The target is a HepT-like domain-containing protein from a Poribacteria bacterium.

Target sequence: MNRKRLTQRINDELDKIDGILERIQRGLDNIDVLPVAAREFIENTIATDLADVYRGIENIFLRIAREVDRHVPTGSRWHKNLLAQMTEKRPERLPVISERTSTQLEELLDFRHKVNNIYGKELRYEKTIPHAKLIDSLFANVSKDLNTFTDSLEKREEDA

Starting minibinder sequence: QSIEEDLEEDLAEEIKAKIRTMKAFVKAVREFSNPDDLIELLEFFIDSLRSLIRAIREYFEARRRARQ

The predicted pose of the binder on its target:
Amino acid sequence: MNRKRLTQRINDELDKIDGILERIQRGLDNIDVLPVAAREFIENTIATDLADVYRGIENIFLRIAREVDRHVPTGSRWHKNLLAQMTEKRPERLPVISERTSTQLEELLDFRHKVNNIYGKELRYEKTIPHAKLIDSLFANVSKDLNTFTDSLEKREEDA
Amino acid sequence: QSIEEDLEEDLAEEIKAKIRTMKAFVKAVREFSNPDDLIELLEFFIDSLRSLIRAIREYFEARRRARQ
């Protein structure tokens, strides 16, 4: 019962993230078509959209931590501790994501921290476009791992 | 510090980043002379503004929960 509601909430968030990915792709399609004057704005939009993708994924992990693990990391390292928690096998569930997916997400998390820095000037062009070009692949890995995870929860419920 | 306080701090920084993006829009529009390109730029701006509004709404929700 709660596991079906959790699965629905996860899928709802994944759908929202798909919308953000479409915007990122539109930004990539237009960055060389629009005048140079628009480049800073479009790149900054892509950067904040990438950060929004991470936050959407993080919201899913926070929900699992609250509802399944009943433990949510806090403190100055909470972002990385939450990510590490999602790779752990726990008594109540299998790992949520693979180590490969976790490594990719940590790179995006580091990028998000730089986007949120008030004076992250180097972020503007050297890291934004590479991350944007890889985000569909990263999200596919996240979605695959999450679908495997939600399937495992429903299987455990059926065996109980 | 609670997770809701941590989220409030994250969202405050996200809002600042989105405001910087809005400032870049103003700079870009001053340089435009082609109306078709301006329409596309405005579409990105509208979407960016919606994103900013969503972040602001989430910020106040996190702040409310942190103070309960």
């Amino acid at each position: 019962m709660n596991r079906k509601r959790l699965t629905q909430r996860i899928n709802d968030e994944l759908d929202k993230i798909d919308g953000i990915l479409e915007r990122i792709q539109r930004g990539l399609d237009n960055i060389d078509v629009l005048p140079v004057a628009a480049r800073e704005f479009i790149e900054n939009t892509i950067a904040t959209d990438l950060a929004d993708v991470y936050r959407g994924i993080e919201n899913i992990f926070l929900r699992i931590a609250r509802e399944v693990d009943r433990h949510v990391p806090t403190g100055s390292r909470w972002h990385k501790n939450l990510l590490a928690q999602m790779t752990e096998k726990r008594p109540e569930r299998l790992p949520v994501i693979s180590e490969r997916t976790s490594t990719q997400l940590e790179e995006l998390l580091d990028f998000r921290h730089k986007v949120n820095n008030i004076y992250g000037k180097e972020l503007r062009y050297e890291k934004t476009i590479p991350h944007a070009k890889l985000i569909d692949s990263l999200f596919a890995n996240v979605s695959k791992d999450l679908n495997t995870f939600t399937d495992s929860l429903e299987k455990r419920e059926e065996d109980a | 510090q609670s997770i809701e306080e941590d989220l409030e701090e994250d969202l405050a920084e996200e809002i600042k980043a989105k405001i910087r993006t809005m400032k870049a829009f103003v700079k870009a529009v001053r340089e435009f002379s082609n109306p078709d390109d301006l329409i596309e730029l405005l579409e990105f701006f509208i979407d960016s503004l919606r994103s900013l509004i969503r972040a602001i709404r989430e910020y106040f929700e996190a702040r409310r929960r942190a103070r309960q």

All structures and binding outcomes here come from computation, and none has been measured.

What happens when the binder takes E4V, E14K and A28L? Its Glu4 and Glu14 form salt bridges with target Arg66 and Arg55 respectively, and its Ala28 grazes target Ala37 and Ala38. The step is predicted to destabilize the complex greatly. Leu28 gains packing and Lys14 pairs with target Asp52, but both arginine bridges go, and binder Ile3 and Leu7 leave target Leu62. The first helix probably sits less well.

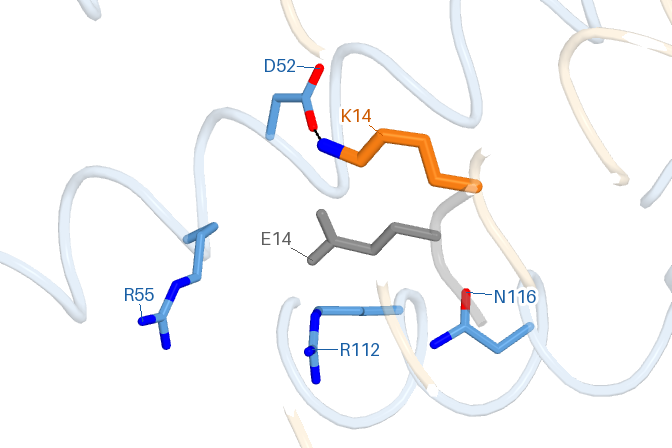
E14K near target Asp52, Arg55, Arg112 and Asn116, with the old side chain gray, the new one orange and target residues blue. In every panel, a dashed line is a polar contact in that particular model; the description keeps to bonds found in a majority of the models.

How about E14A, R20M and F44L? Besides the Glu14 bridge, these involve Arg20, hydrogen-bonded to the backbone of target Val115, and Phe44, which lies against target Arg26, Gly27, Asn30, Phe41 and Ile42. Strong destabilization is predicted. Ala14 hardly reaches Arg55, Met20 moves to target Tyr119, and Leu44 keeps only Arg26. Leucine may be too small to cover the ring's patch.

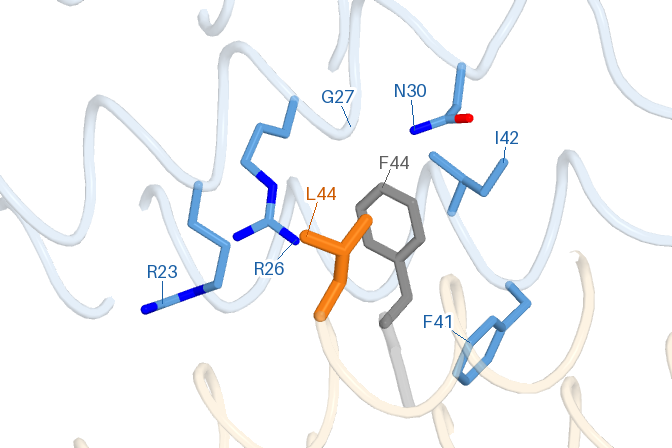
F44L with target Arg26, Gly27, Asn30, Phe41 and Ile42.

What do D10T and F32Y do? Binder Asp10 hydrogen-bonds to target His79 and pairs with Arg112, though it lies near the target's acidic Glu58. The binder's loop residue Phe32 rests on target Pro35 and Ala38. The pair is predicted to destabilize the complex. Thr10 keeps the hydrogen bond but has no charge for Arg112, and Tyr32 only brushes Pro35. Either loss could be responsible.

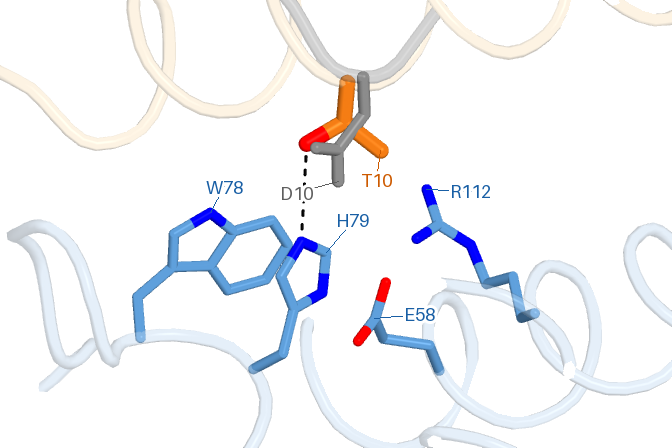
D10T with target Glu58, His79 and Arg112.

Where do D6Q, L11W and E14Y lead? Binder Asp6 hydrogen-bonds to the backbone of target Gly75 and touches Trp78, while binder Leu11 and Glu14 both lean on target Arg55. The modelled complex is much less stable. Gln6 and Trp11 keep the old contacts, and Tyr14 hydrogen-bonds to target Asp52, but binder Lys18 loses its bridge to that aspartate. Leu62 is released too, so the bulky rings may be displacing the helix.

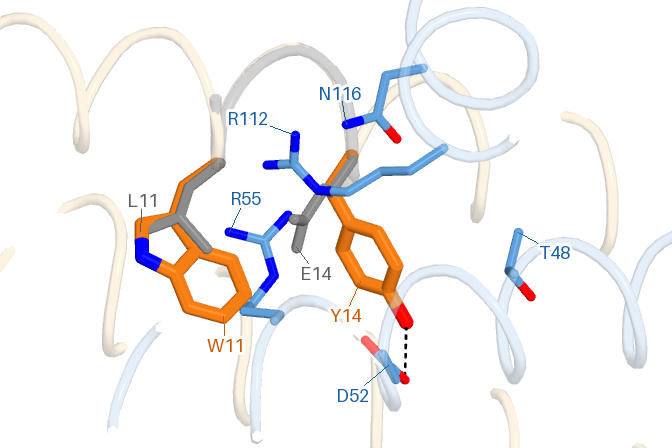
E14Y and L11W with target Asp52, Arg55 and Arg112.

And K16R with E58L? The binder's Lys16 rests on target Ile118, and its Glu58 forms a salt bridge with target Arg55. Predicted stability is essentially unchanged. Neither new side chain holds a steady contact, which suggests that the old ones contribute little. The starting design remains the best design so far.

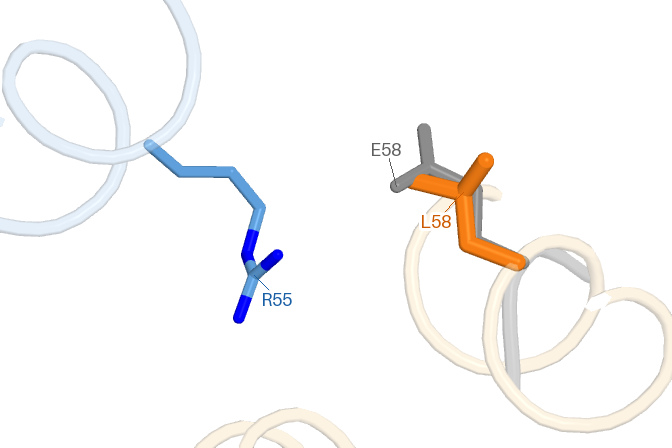
E58L with target Arg55.

What follows from R20G and E40D? Binder Arg20 touches target Val115 and Ile118, and binder Glu40 hydrogen-bonds to target Asn30 and lies against Leu34. The step is predicted to leave the complex about as stable as before. Gly20 makes no lasting contact and Asp40 scarcely reaches Leu34, so both original side chains look dispensable. That also makes R20M a less likely cause of the earlier loss.

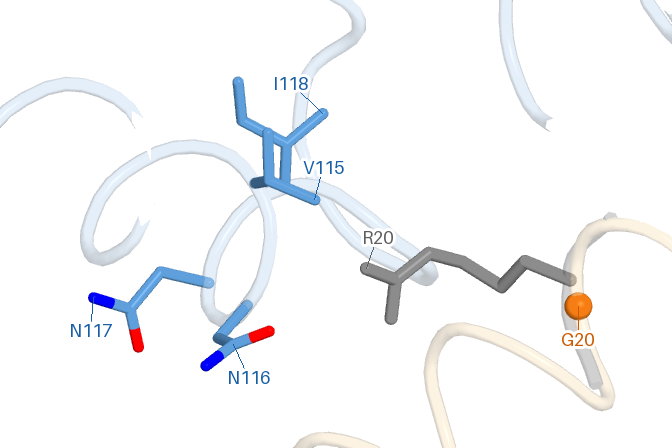
R20G with target Val115, Asn116 and Ile118.

Now what of L11P, A28M and F44L? Leu11 sits on target Arg55, Ala28 skims target Ala37 and Ala38, and Phe44 covers the patch around target Phe41. These mutations are predicted to destabilize the complex severely. The binder shifts, and its Ile3 leaves target Leu62, Val72 and Trp78. Met28 settles on the two alanines, but Pro11 has no steady partner and Leu44 holds only Phe41. Proline, which cannot donate a backbone hydrogen bond, may distort the helix on top of the lost aromatic packing.

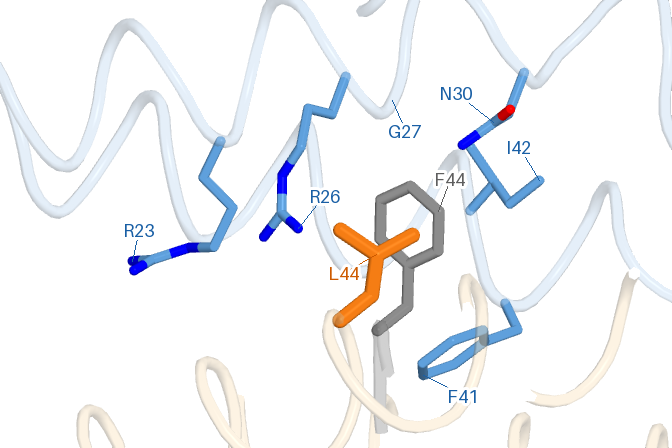
F44L with target Arg26, Gly27, Asn30, Phe41 and Ile42.

What if E14K comes with K27Q? Binder Glu14 pairs with target Arg55 but sits near the like-charged Asp52, and binder Lys27 pairs with target Glu40. Again a large destabilization is predicted. Lys14 bridges to Asp52, Gln27 finds no stable partner, and binder Leu7 comes off target Leu62 and Trp78. A positive charge beside Arg55 may cost more than the new bridge returns, though neither E14K step tests it alone.

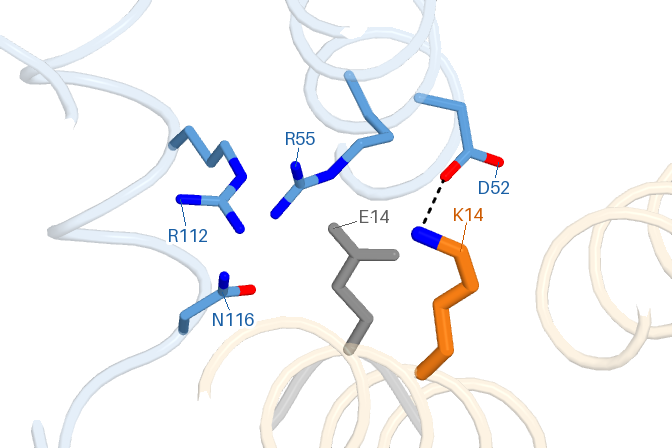
E14K with target Asp52, Arg55 and Arg112.

How does the binder fare with L11I, E14G and F45Y? Leu11 and Glu14 both contact target Arg55, and Phe45 just reaches target Phe41. Computed stability barely moves. Ile11 only grazes Arg55, Gly14 skims target Asn116, and Tyr45 packs against Phe41. Unless the tyrosine compensates, the Glu14 salt bridge is optional, and its loss alone would not explain the earlier results.

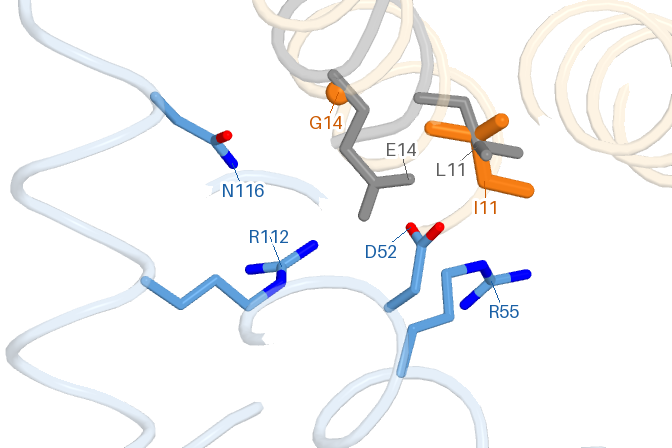
E14G and L11I with target Asp52, Arg55 and Asn116.

What comes of D10E, A17S and F25H? Binder Asp10 engages target His79 and Arg112, Ala17 lightly touches target Thr48, Val115 and Asn116, and Phe25 lies on target Phe41. The combination is predicted to destabilize the complex sharply. Glu10 and His25 keep their partners and Ser17 still brushes Thr48, so the local contacts explain little. Added polarity at 17 and 25 may be costly, and binder Ile3 again loses target Leu62.

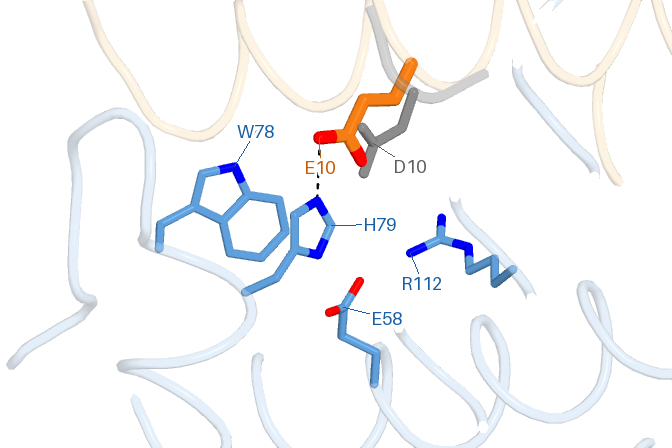
D10E with target Glu58, His79 and Arg112.

Suppose the mutations are D10Y and E14Q: what then? The two binder acids pair with target Arg112 and Arg55 respectively. The prediction is a less stable complex. Tyr10 lies against both arginines and target Asn116, but without a salt bridge or the His79 hydrogen bond, and Gln14 makes only glancing contacts. Since position 14 can do without its charge, losing Asp10 is the likelier cause.

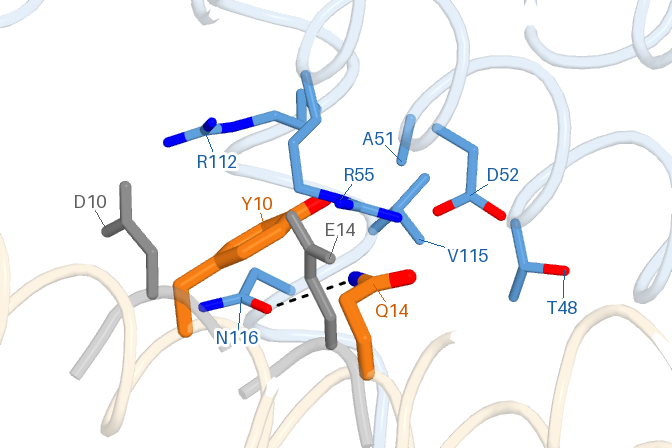
D10Y and E14Q with target Asp52, Arg55, Arg112 and Asn116.

What about A17V and A24L? Both alanines are in the binder's first helix, Ala17 just within reach of target Thr48, Val115 and Asn116, and Ala24 against target Glu40 and Phe41. This step is predicted to stabilize the complex, and it becomes the best design so far. Val17 packs against Val115 and Asn116, while Leu24 adds target Asn44 to its partners. Larger nonpolar side chains probably fill space the alanines leave empty, though their shares cannot be separated.

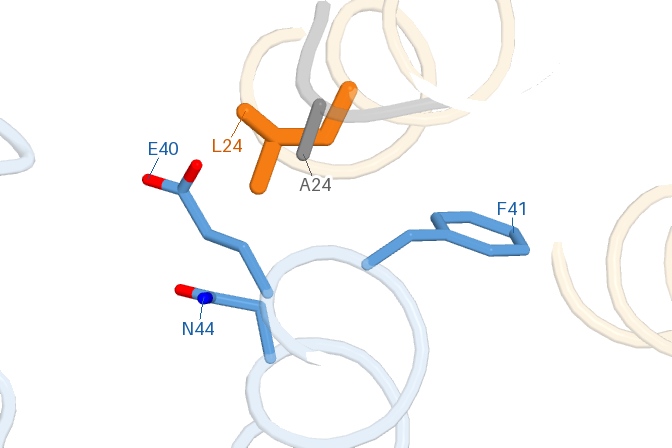
A24L with target Glu40, Phe41 and Asn44.

On that new background, what do D6F and K18M bring? Binder Asp6 contacts target Gly75 and Trp78, and binder Lys18 pairs with target Asp52. A steep drop in stability is predicted. Phe6 spreads over target Gly75, Ser76 and Trp78, Met18 holds nothing steadily, and binder Ile3 loses Leu62 and Trp78. The missing bridge may matter, and the ring may crowd the start of the helix.

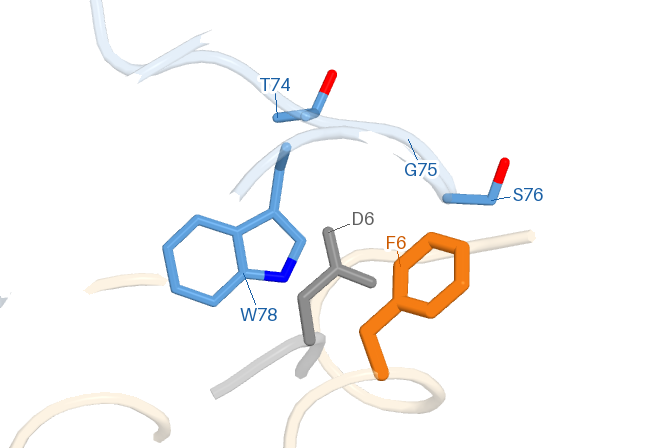
D6F with target Gly75, Ser76 and Trp78.

Then how do V17L, K18E and E31D turn out? Val17 sits on target Val115 and Asn116, Lys18 bridges to target Asp52, and Glu31 touches target Ala37. They are predicted to destabilize the complex. Leu17 trades Asn116 for target Thr48, Asp31 loses its contact, and Glu18 puts a negative charge beside Asp52. As with K18M, the lost salt bridge is a plausible cause.

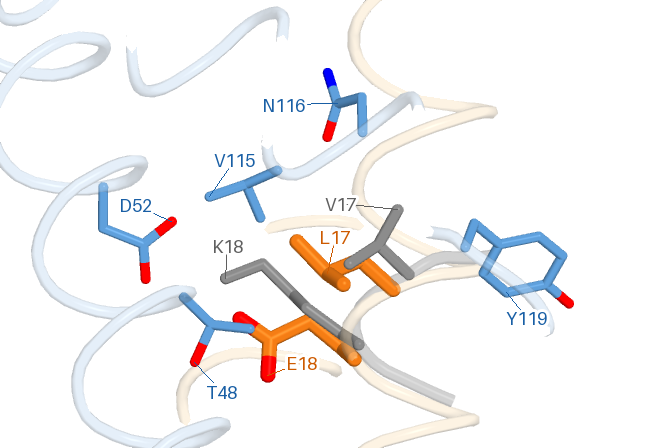
V17L and K18E with target Thr48, Asp52, Val115 and Asn116.

What is the effect of D6L, F32I and S48A? Asp6 still meets target Gly75 and Trp78, Phe32 has no steady contact in the best design so far, and Ser48 grazes target Phe41 and Thr45. Together they are predicted to stabilize the complex, and all three are carried forward. Leu6 rests on target Thr74 and Trp78, Ile32 fits against target Pro35, Ala37 and Ala38, and Ala48 has no regular partner. Medium-sized aliphatic side chains may suit these surfaces better than rings, and alanine may steady the binder's second helix.

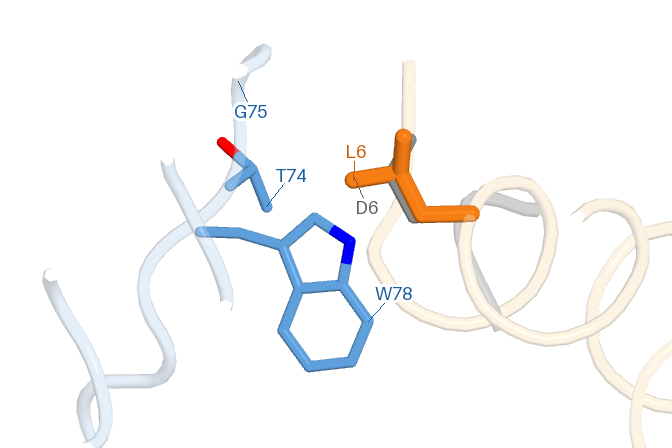
D6L with target Thr74, Gly75 and Trp78.

From there, what do E31I and D47E change? Binder Glu31 touches target Ala37, while Asp47 lies against target Arg23 and pairs with Arg26. The complex is predicted to be about equally stable, so neither is kept. Ile31 retains Ala37, and Glu47 retains Arg23 but drops the salt bridge, which apparently counts for little.

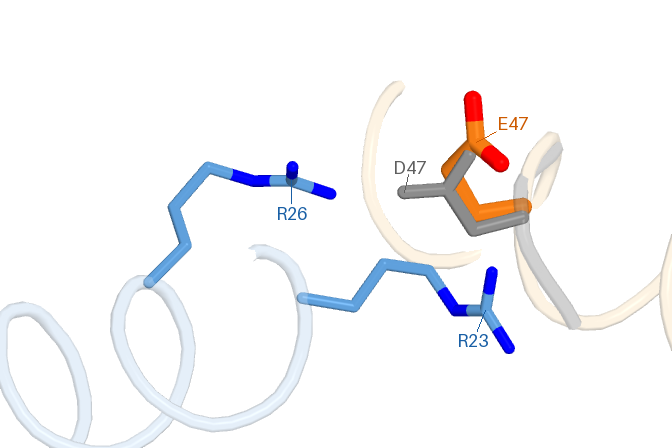
D47E with target Arg23 and Arg26.

What happens with E14D and E40D? Binder Glu14 now pairs with target Arg55 and Arg112, and binder Glu40 meets target Arg26, Asn30 and Leu34. No real change in stability is predicted. Asp14 keeps both bridges, while Asp40 merely brushes Leu34. Position 14 seems to accept either acid, and shortening position 40 again appears harmless.

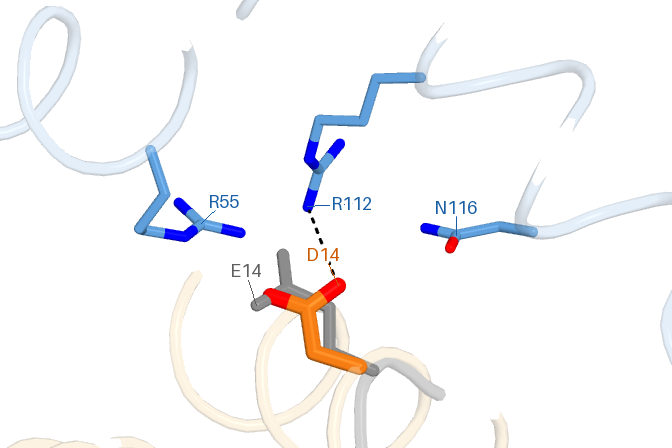
E14D with target Arg55, Arg112 and Asn116.

And what of E31M with F45Y? Binder Glu31 rests on target Ala37, and Phe45 is in light contact with target Phe41. The step is predicted neither to stabilize nor to destabilize the complex appreciably. Met31 and Tyr45 reproduce those contacts, so there is probably little to gain or lose.

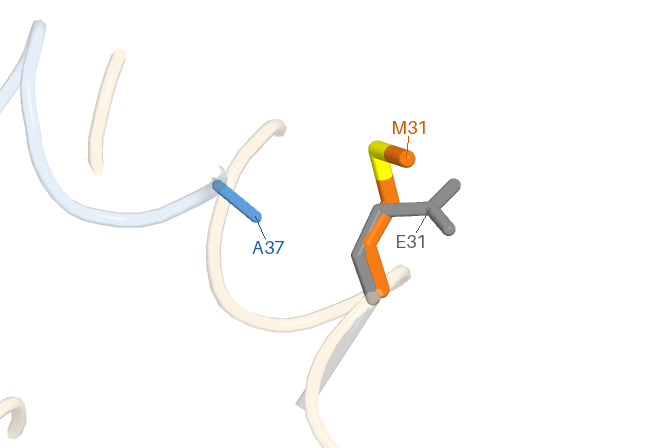
E31M with target Ala37.

The overall best design carries D6L, A17V, A24L, F32I and S48A. It is predicted to form a far more stable complex than the starting design, with a confidently modelled interface.

Final sequence: QSIEELLEEDLAEEIKVKIRTMKLFVKAVREISNPDDLIELLEFFIDALRSLIRAIREYFEARRRARQ

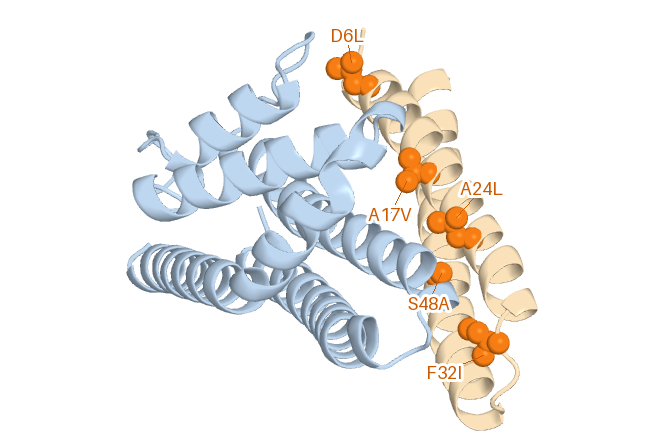
The final complex, with the target pale blue, the binder pale orange and side chains that differ from the start as orange spheres.

So what does this target want from a binder? The predictions favor nonpolar packing in two regions. Near the binder's N terminus, Ile3, Leu6 and Leu7 cover the patch formed by target Leu62, Val72, Thr74 and Trp78, and every large predicted loss comes with a lost Leu62 contact. Around target Phe41, they favor Leu24 and the aromatic Phe25 and Phe44, with Ile32 nearby on target Pro35, Ala37 and Ala38.

Between these regions, the favored binder residues are a modest nonpolar Val17, Asp10 facing target His79 and Arg112, and Lys18 facing target Asp52. Position 14 tolerates either acid or glycine, and positions 16, 20, 31, 40, 45, 47 and 58 accept at least some change.

The predictions argue against lysine at 14, bulky rings at 6, 11 and 14, proline in the first helix, polar replacements at 17 and 25, shrinking Phe44, and replacing Asp10 or Lys18. Because the mutations all come in groups, each of these preferences remains an inference.